Biochemist: The site I want to cover is awkward because it is both greasy and positively charged. It lies on a CheY-type chemotaxis response regulator from Chitinophaga, a signalling protein, and it mixes lysines and arginines with a few exposed hydrophobic residues and some polar ones. A binder has to cover the greasy part without setting its own positive charges against the target's. The binder is a nanobody, and both chains are numbered sequentially from their first residue as shown.

Target sequence: MIKSILLIDDDADEISILNEAVEMAGSDSTCDWAEGAEKAYGVLRITKPDLILLDYNMPGADGLMCLTEIKKKKELQHIPVIMYSTCINFDMQREAMIKGAFRCIQKPASVYDLVKELKYLFAEV

Starting nanobody: QVQLVESGGGLAQAGGSLRLSCAASGRLFSIKVMAWFRQPPGKEREFVAAGRLDVDFTYYADSVKGRFTISRDNAKNTVYLQMNSLKPEDTAVYYCAASTLRPLTDAENFDYWGQGTQVTVSS

Folding the sequences together gives this model.
Amino acid sequence: MIKSILLIDDDADEISILNEAVEMAGSDSTCDWAEGAEKAYGVLRITKPDLILLDYNMPGADGLMCLTEIKKKKELQHIPVIMYSTCINFDMQREAMIKGAFRCIQKPASVYDLVKELKYLFAEV
Amino acid sequence: QVQLVESGGGLAQAGGSLRLSCAASGRLFSIKVMAWFRQPPGKEREFVAAGRLDVDFTYYADSVKGRFTISRDNAKNTVYLQMNSLKPEDTAVYYCAASTLRPLTDAENFDYWGQGTQVTVSS
């Protein structure tokens, strides 16, 4: 059961969209937000989410590097990390999957499509 | 408590083929990656190929890409390495490895290892 989600994304609008989709999916999961990789490392020192949504293309910090750092840590490596971005091409997907990403998801165009993705993910993890 | 047993090694001529098998047993619930590494004579262990068990995803070292194919039989919990167009440089002890979902190419990320099977390719 997914009870907590960490969104690592530099766009503040994304946490509002995620919260709406989680509510619409009928889930009581809580969503935390970290504006970039450095903030995420701080949050992950204190809490351990059940699922991480990680923006691939963040200014100043490569999402792929953030994924690699998370997967190096024994206490964090079990947490499924979803690469979650507006633009993910085939080569980006391959690199993330090599580094241990659970899935790569292109950000859906609508909240309803995000709800569908979340329901699928909740059944898988 | 995962056990991996390799088989299928042996002698081959350059240009020939061999198929390696890795049978997995034990508590396989958390295993998401199975991989092949090899150790050539006098060299360190190097990555050959990996496959994810949860999705259809495979990755190959550049030196074997196009010649080797990793595949699996989920019913038998067995992973295969089909090695075609063999070269003398492919001579090595081949190891099967398994892990949770961690970066696929670094030997240090694999918790379980088989005993190894010798592959020798003569010119």

Structural biologist: On the target, Met97, Ile98 and Phe102 supply the greasy surface. Lys71, Lys74, Arg94 and Lys99 supply positive charge, and Gln77 and His78 are polar. The nanobody reaches them with its second and third CDR loops. Everything we say about structure or binding here comes from a prediction model; no assay has measured any of it.

Biochemist: Start with Phe57 to Met in CDR2 and Leu101 to Ser in CDR3, made together. The binder's Phe57 packs against target Arg94, Met97 and Ile98, while its Leu101 sits against Gly100 and Phe102. Say we engineer both into the binder. Is the predicted result a gain, a loss, or no real change in binding?

Structural biologist: A loss, and a large one by prediction. The model no longer settles on a placement it trusts, so there are no new contacts to read. The two substitutions arrive together, so neither can be blamed, and the starting design remains the current lead.

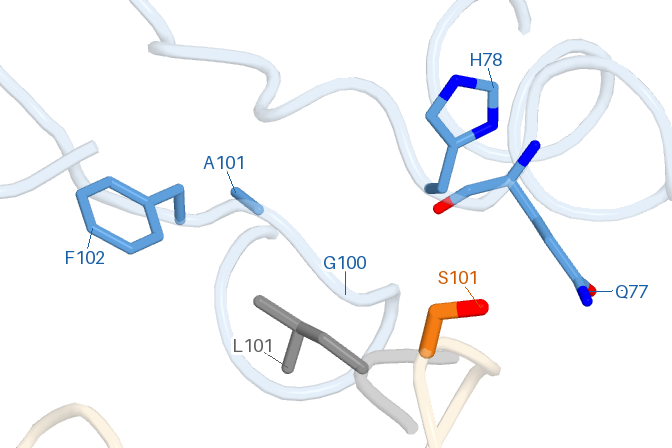
Close-up of Leu101 to Ser laid onto the earlier design's pose, with the old side chain gray, the new one orange, and the target's Gln77, His78, Gly100, Ala101 and Phe102 blue. In every panel, a dashed line is a polar contact in that particular model; some don't hold up in repeat predictions, and the text doesn't count them.

Biochemist: The next step pairs Asp54 to Gly with Tyr59 to Phe, both in CDR2. Asp54 only brushes the target's Phe102, and Tyr59 packs on Ile98. Can you tell me whether predicted binding gets better or worse with this variant?

Structural biologist: Worse, most likely, and by a wide margin in the prediction. Gly54 has no lasting contact with the target, yet Phe59 still packs on Ile98 and now on Arg94 too. Those contacts don't explain so large a drop, and the pair can't be separated. The starting design stays in the lead.

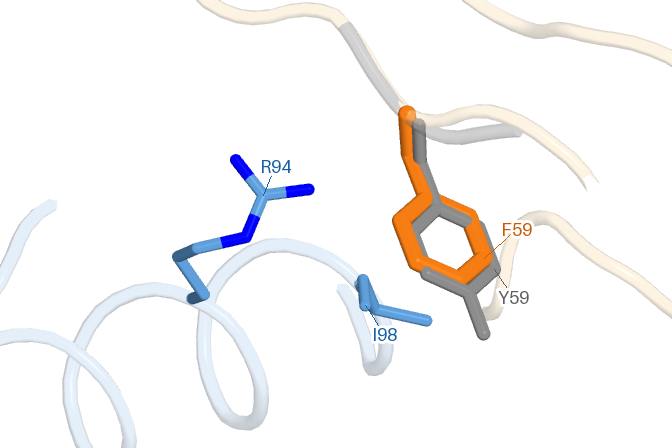
Close-up of Tyr59 to Phe, with the target's Arg94 and Ile98.

Biochemist: Now Leu53 to Trp in CDR2, together with Leu101 to Ser. Leu53 has no lasting contact with the target, and Leu101 packs on Gly100 and Phe102 as before. Would this variant be expected to bind the target weaker than the current lead, or stronger?

Structural biologist: Weaker, most likely; the predicted drop is large. Again the model gives no placement reliable enough to read contacts from. Trp is much bulkier than Leu, so crowding is a possible cause, but the paired Ser leaves that unproven. The lead is unchanged.

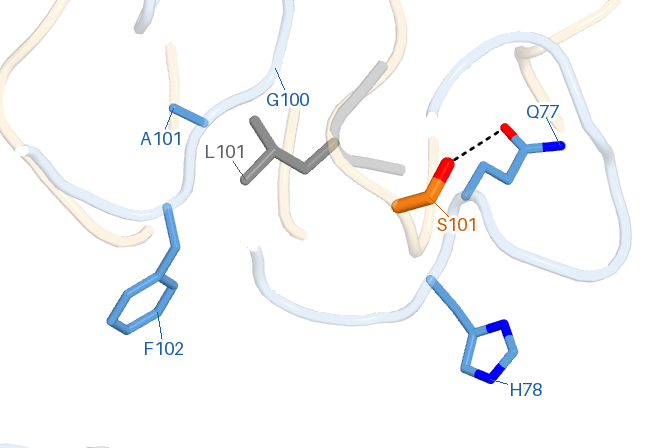
Close-up of Leu101 to Ser, with the target's Gln77, His78, Gly100, Ala101 and Phe102.

Biochemist: Consider Phe29 to Ser in CDR1, again with Leu101 to Ser. Phe29 doesn't touch the target, and Leu101 has the same Gly100 and Phe102 contacts. Does the pair raise, lower, or preserve predicted binding?

Structural biologist: It raises it, according to the model, so both substitutions are carried forward in a new current lead. Ser29 still makes no contact. Ser101 now packs on Gln77, where a small polar side chain plausibly suits a polar neighbour. Next to it, the binder's Arg102 gives up its hydrogen bond and packing with Gln77 and packs on Gly100 and Phe102 instead, while Pro103 gains Gly100. Credit belongs to the pair, but Ser101 is evidently tolerable at least alongside Ser29.

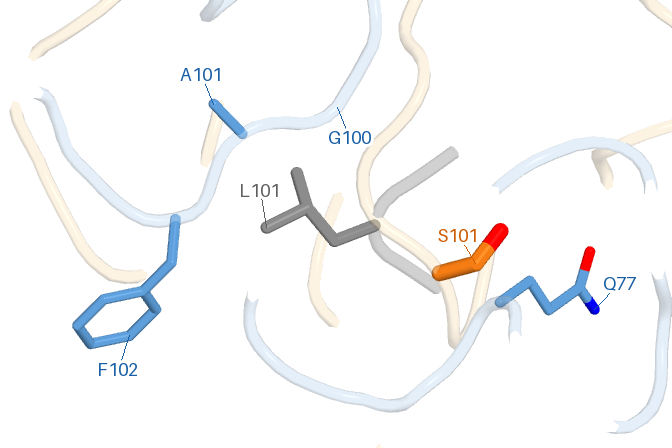
Close-up of Leu101 to Ser, with the target's Gln77, Gly100, Ala101 and Phe102.

Biochemist: On that lead, take Phe57 to Met alone. Phe57 still packs on Arg94, Met97 and Ile98. Is the binder improved by this, as far as the model can tell?

Structural biologist: It appears not; predicted binding stays about the same. Met57 covers the same three target residues, which fits one hydrophobic side chain replacing another. Some contacts appear elsewhere: the Arg52 side chain hydrogen-bonds to the backbone of Met97, Val55 packs on Met97, and the Asn109 side chain hydrogen-bonds to the backbone of Lys71. They bring no clear predicted benefit, so the lead keeps Phe57.

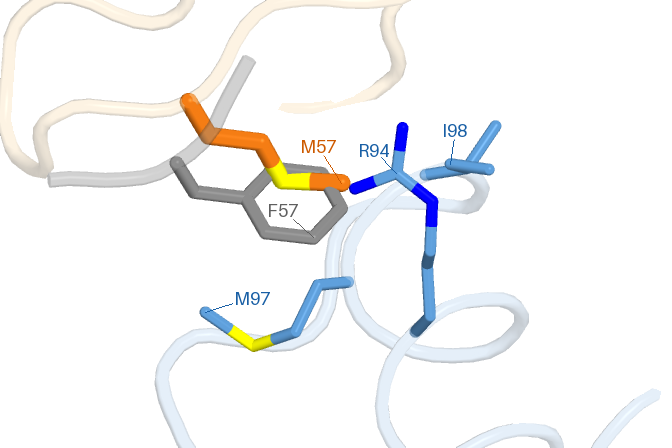
Close-up of Phe57 to Met, with the target's Arg94, Met97 and Ile98.

Biochemist: Same position, opposite character: Phe57 to Asp, replacing that packing on Arg94, Met97 and Ile98. Say we engineer it into the binder. Predicted gain, loss, or no real change?

Structural biologist: Loss, and a large one in the prediction. No trustworthy placement remains. Arg94 might have welcomed a negative charge, but Met97 and Ile98 offer it nothing, and the likely reason is that a charged side chain is a poor substitute for a greasy one here. Phe57 stays in the lead.

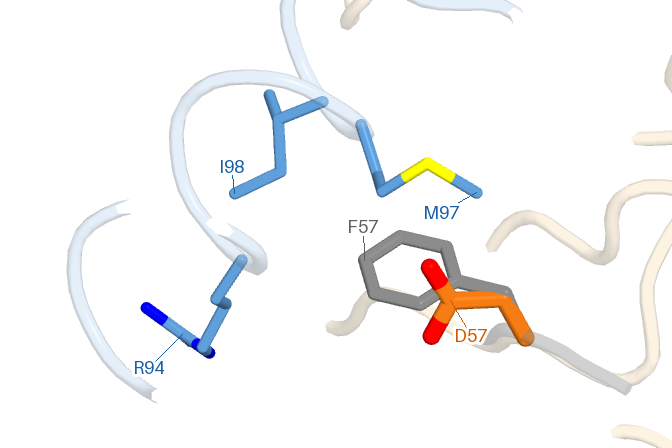
Close-up of Phe57 to Asp laid onto the earlier design's pose, with the target's Arg94, Met97 and Ile98.

Biochemist: Two residues along, Tyr59 to Glu. Tyr59 packs on the target's Ile98. Does predicted binding get better or worse with this variant?

Structural biologist: Better, most likely, and Glu59 joins the current lead. It still packs on Ile98 and adds a salt bridge with Arg94. The attraction of opposite charges is the probable reason. The model also shows the backbone of Thr58 hydrogen-bonding to Arg94, and the Asn109 side chain to the backbone of Lys71.

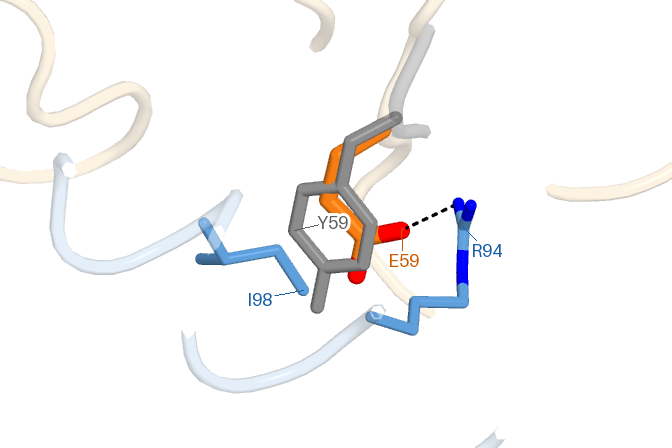
Close-up of Tyr59 to Glu, with the target's Arg94 and Ile98.

Biochemist: Now Asp54 to Thr and Phe57 to Met together. Asp54 grazes Phe102, and Phe57 packs on Arg94, Met97 and Ile98. Would this variant be predicted to bind weaker than the current lead, or stronger?

Structural biologist: Weaker, most likely, with a large predicted drop and no pose to rely on. Met57 made little difference on the previous lead, so suspicion falls on Thr54, though that lead had Tyr59 and the comparison isn't clean. Losing a negative charge near a positively charged surface may be what hurts. The lead keeps Asp54 and Phe57.

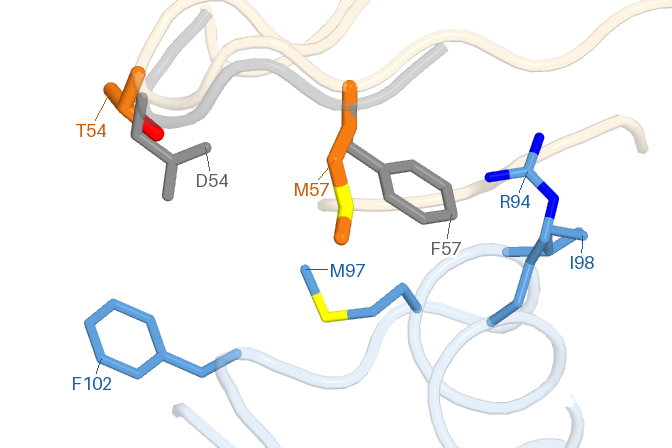
Close-up of Phe57 to Met and Asp54 to Thr laid onto the earlier design's pose, with the target's Arg94, Met97, Ile98 and Phe102.

Biochemist: Pair Phe57 to Met with Leu104 to Met in CDR3 instead. Phe57 has its usual three partners. Leu104 packs on Ile98, and their backbones hydrogen-bond to each other. Does this raise, lower, or preserve predicted binding?

Structural biologist: It raises it, in the model's view, and both Met residues enter the current lead. Met57 still covers Arg94, Met97 and Ile98, and Met104 keeps both the packing and the backbone pairing with Ile98. Arg52 gains a side-chain hydrogen bond to the backbone of Met97, Val55 packs on Met97, and the backbone of Glu108 hydrogen-bonds to Lys74. Met is hydrophobic and flexible, which may help it fit this greasy surface. The model doesn't show how much each Met contributes.

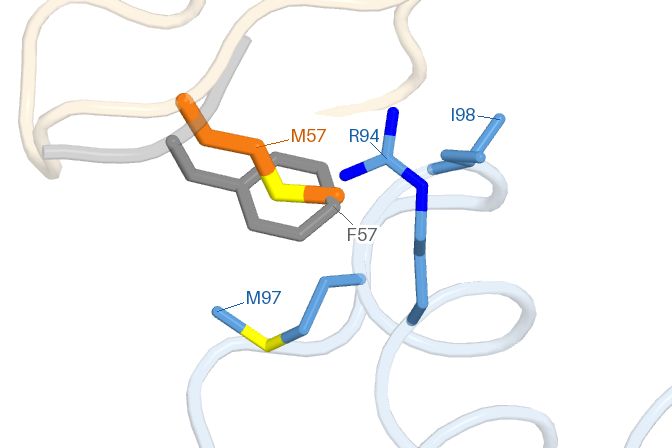
Close-up of Phe57 to Met, with the target's Arg94, Met97 and Ile98.

Biochemist: Next, Glu59 to Gln with Ser101 to Tyr. Glu59 holds the salt bridge with Arg94 and packs on Ile98; Ser101 packs on Gln77. Is the binder improved, by prediction?

Structural biologist: It appears not; predicted binding worsens greatly, and the pose can't be trusted. Gln is neutral and can't form the salt bridge, and Tyr is far larger than Ser. Either could be responsible, and this step can't say which. Glu59 and Ser101 stay in the lead.

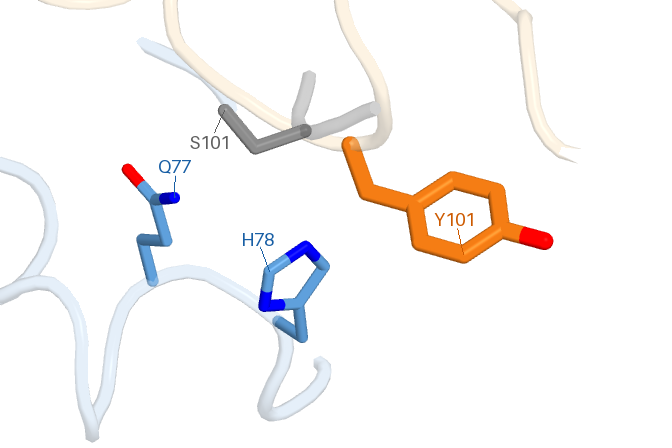
Close-up of Ser101 to Tyr laid onto the earlier design's pose, with the target's Gln77 and His78.

Biochemist: Arg52 to Tyr, then. The Arg52 side chain hydrogen-bonds to the backbone of Met97 and Ala101. Say we engineer Tyr there. Predicted gain, loss, or no real change in binding?

Structural biologist: Loss, again a large one by prediction, with no dependable pose. Tyr has fewer hydrogen-bonding groups than Arg, so it probably can't serve both backbone partners. The lead keeps Arg52.

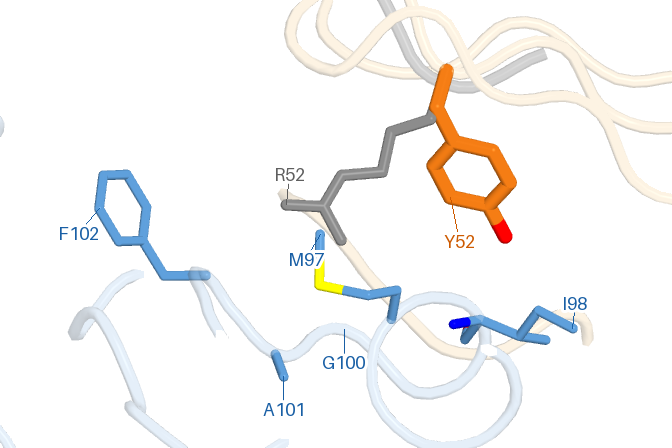
Close-up of Arg52 to Tyr laid onto the earlier design's pose, with the target's Met97, Ile98, Gly100, Ala101 and Phe102.

Biochemist: The binder's other arginine here is Arg102. It packs on Gly100 and Phe102 but sits near Lys71, a like charge. With Arg102 to Tyr, is predicted binding better or worse?

Structural biologist: Most likely neither. Tyr102 keeps the packing on Gly100 and Phe102, as an aromatic side chain plausibly can, and removes the clash of charge with Lys71. Elsewhere the changes are mixed: Asp54 forms a salt bridge with the target's Arg103, but Arg52 now lies near that same positive charge, and Val55 loses Met97. The lead retains Arg102.

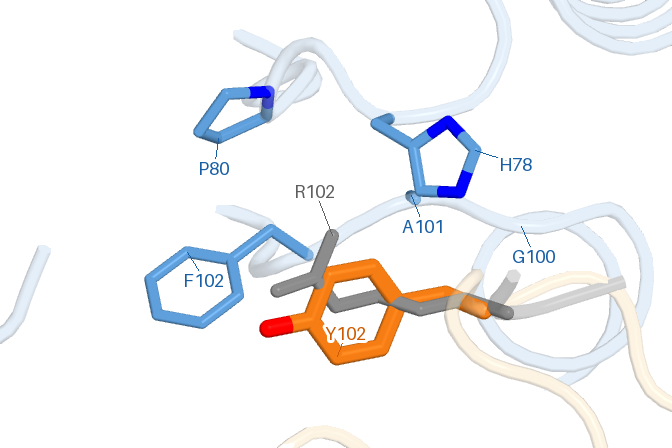
Close-up of Arg102 to Tyr, with the target's His78, Pro80, Gly100, Ala101 and Phe102.

Biochemist: Thr100 to Ile, at the edge of CDR3. Thr100 hydrogen-bonds to the target's His78. Would this variant be predicted to bind weaker than the current lead, or stronger?

Structural biologist: Weaker, most likely, and by a large predicted margin; no reliable pose survives. Ile is similar in size but has no hydroxyl, so the loss of the hydrogen bond to His78 is the likely reason. Thr100 stays.

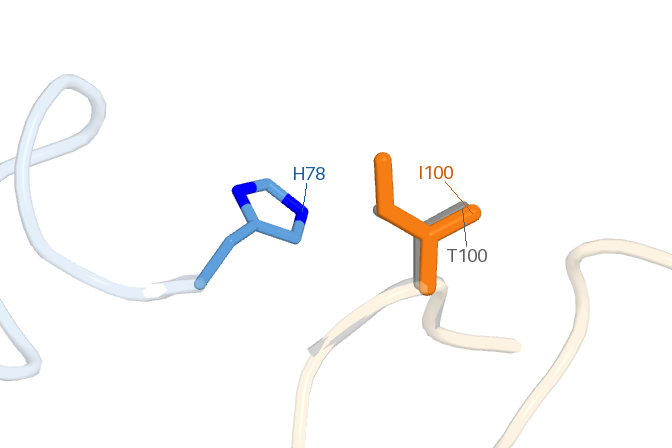
Close-up of Thr100 to Ile laid onto the earlier design's pose, with the target's His78.

Biochemist: Back to Arg52, which holds the backbone of Met97 and Ala101. Consider Arg52 to Lys, which keeps the positive charge. Does it raise, lower, or preserve predicted binding?

Structural biologist: It lowers it, and the predicted fall is large, with no believable pose. Charge alone evidently doesn't do the job. Lys, like Tyr, has fewer hydrogen-bonding groups than Arg, and that would account for both results. Arg52 remains in the lead.

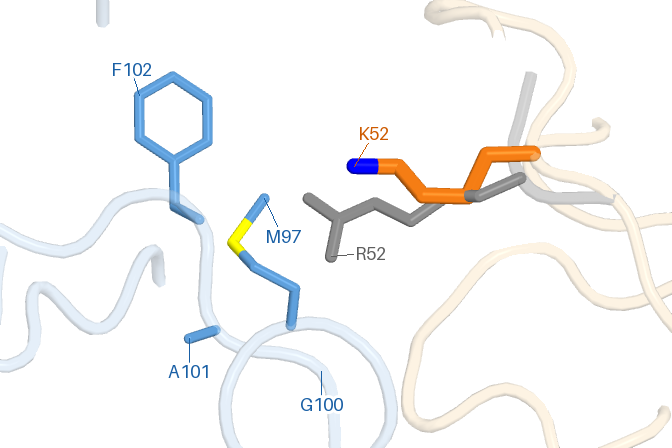
Close-up of Arg52 to Lys laid onto the earlier design's pose, with the target's Met97, Gly100, Ala101 and Phe102.

Biochemist: Glu108 to Tyr, late in CDR3. Glu108 hydrogen-bonds to Lys74 through its backbone, not its side chain. Is the binder improved, by prediction?

Structural biologist: It appears not; predicted binding worsens greatly, and the pose is lost. Tyr has a backbone too, so the listed contact doesn't explain the result. Swapping a negative side chain for a bulky neutral one near lysines may matter, but that is a guess. The lead keeps Glu108.

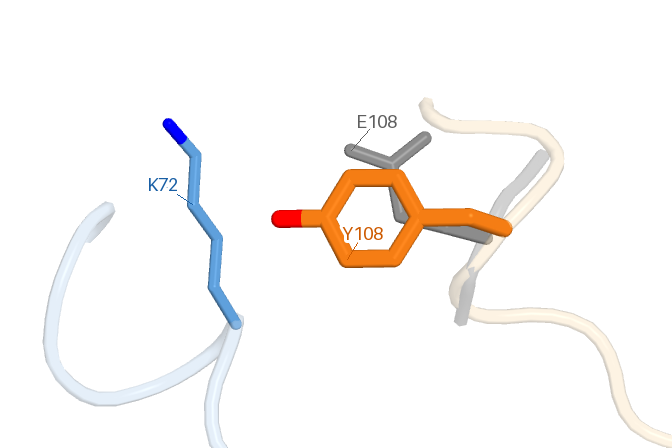
Close-up of Glu108 to Tyr laid onto the earlier design's pose, with the target's Lys72.

Biochemist: Ser101 to His now. Ser101 packs on Gln77. Say we engineer His there. Predicted gain, loss, or no real change?

Structural biologist: Loss, a plain one in the prediction, though here the pose can be read. His101 hydrogen-bonds to Gln77 and packs on both Gln77 and His78. Meanwhile Thr100 loses His78, the Glu108 backbone loses Lys74, and Asn109 loses its hydrogen bond to Gln77. The larger side chain probably gains locally at its neighbours' expense. Ser101 stays in the lead.

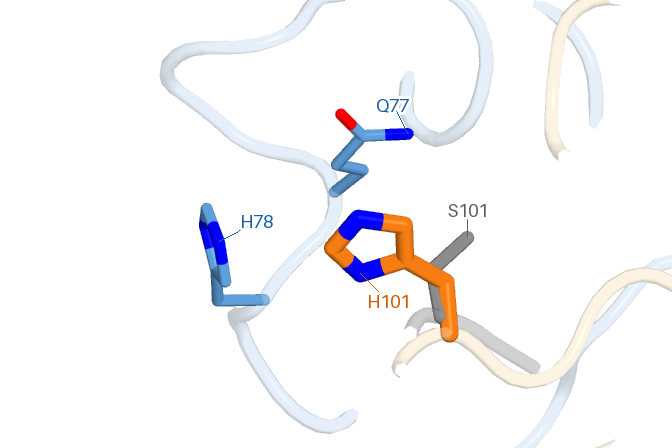
Close-up of Ser101 to His, with the target's Gln77 and His78.

Biochemist: And Thr58 to Asp. Thr58 uses its backbone to hydrogen-bond to Arg94. Does predicted binding get better or worse?

Structural biologist: Worse, most likely, by a large predicted margin and without a usable pose. A negative charge near Arg94 sounds attractive, and Asp could still offer its backbone, so the contacts don't explain this result. Thr58 stays.

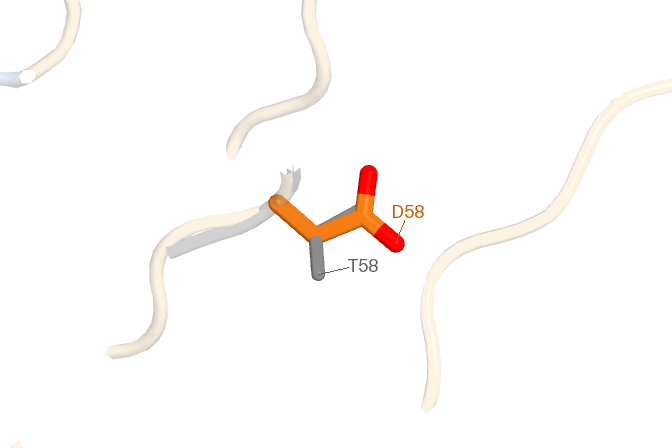
Close-up of Thr58 to Asp laid onto the earlier design's pose, where no target residue is close enough to be drawn.

Biochemist: Which design comes out on top, then?

Structural biologist: The lead carrying Ser29, Met57, Glu59, Ser101 and Met104. It is predicted to bind far better than the starting nanobody, with a confidently modelled interface.

Final nanobody: QVQLVESGGGLAQAGGSLRLSCAASGRLSSIKVMAWFRQPPGKEREFVAAGRLDVDMTEYADSVKGRFTISRDNAKNTVYLQMNSLKPEDTAVYYCAASTSRPMTDAENFDYWGQGTQVTVSS

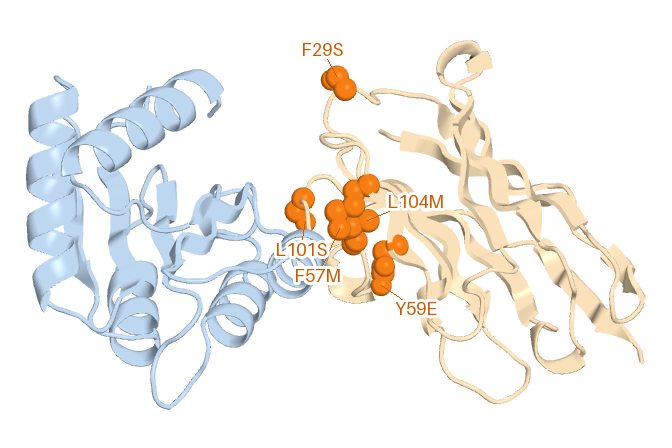
The whole final complex, with the target pale blue, the binder pale orange, and the side chains that differ from the start shown as orange spheres.

Biochemist: What does this target want from a binder?

Structural biologist: The predictions favor a hydrophobic side chain at position 57, over Arg94, Met97 and Ile98. Phe and Met both serve, and Asp does not. Position 104 also wants a hydrophobic residue against Ile98; Leu and Met both work there, though Met was tried only alongside Met57. At position 59 they favor Glu, which pairs with Arg94 while still packing on Ile98. Gln looks like a poor substitute, but it was tried only together with Tyr101.

Arg52 looks hard to replace, since both Tyr and Lys fail where it holds the target's backbone. Thr100 should keep its hydrogen bond to His78. Position 101 seems to want something small and polar beside Gln77: His is predicted to be worse, and Tyr failed in a pair. Position 102 is more forgiving, with Arg and Tyr about equal over Gly100 and Phe102.

Biochemist: And what should a designer avoid?

Structural biologist: Avoid putting a charge into the greasy contact at 57, and don't assume that any acid near Arg94 will help: Glu59 does, while Asp at 57 or 58 does not. The predictions also favor leaving Thr58 and Glu108 alone, even though their contacts don't show why. Asp54 is probably worth keeping, because both variants that lost it fell sharply, but each carried a second substitution. The same caution applies to Trp53, and to Ser29, which touches nothing and whose share of the improvement remains unknown.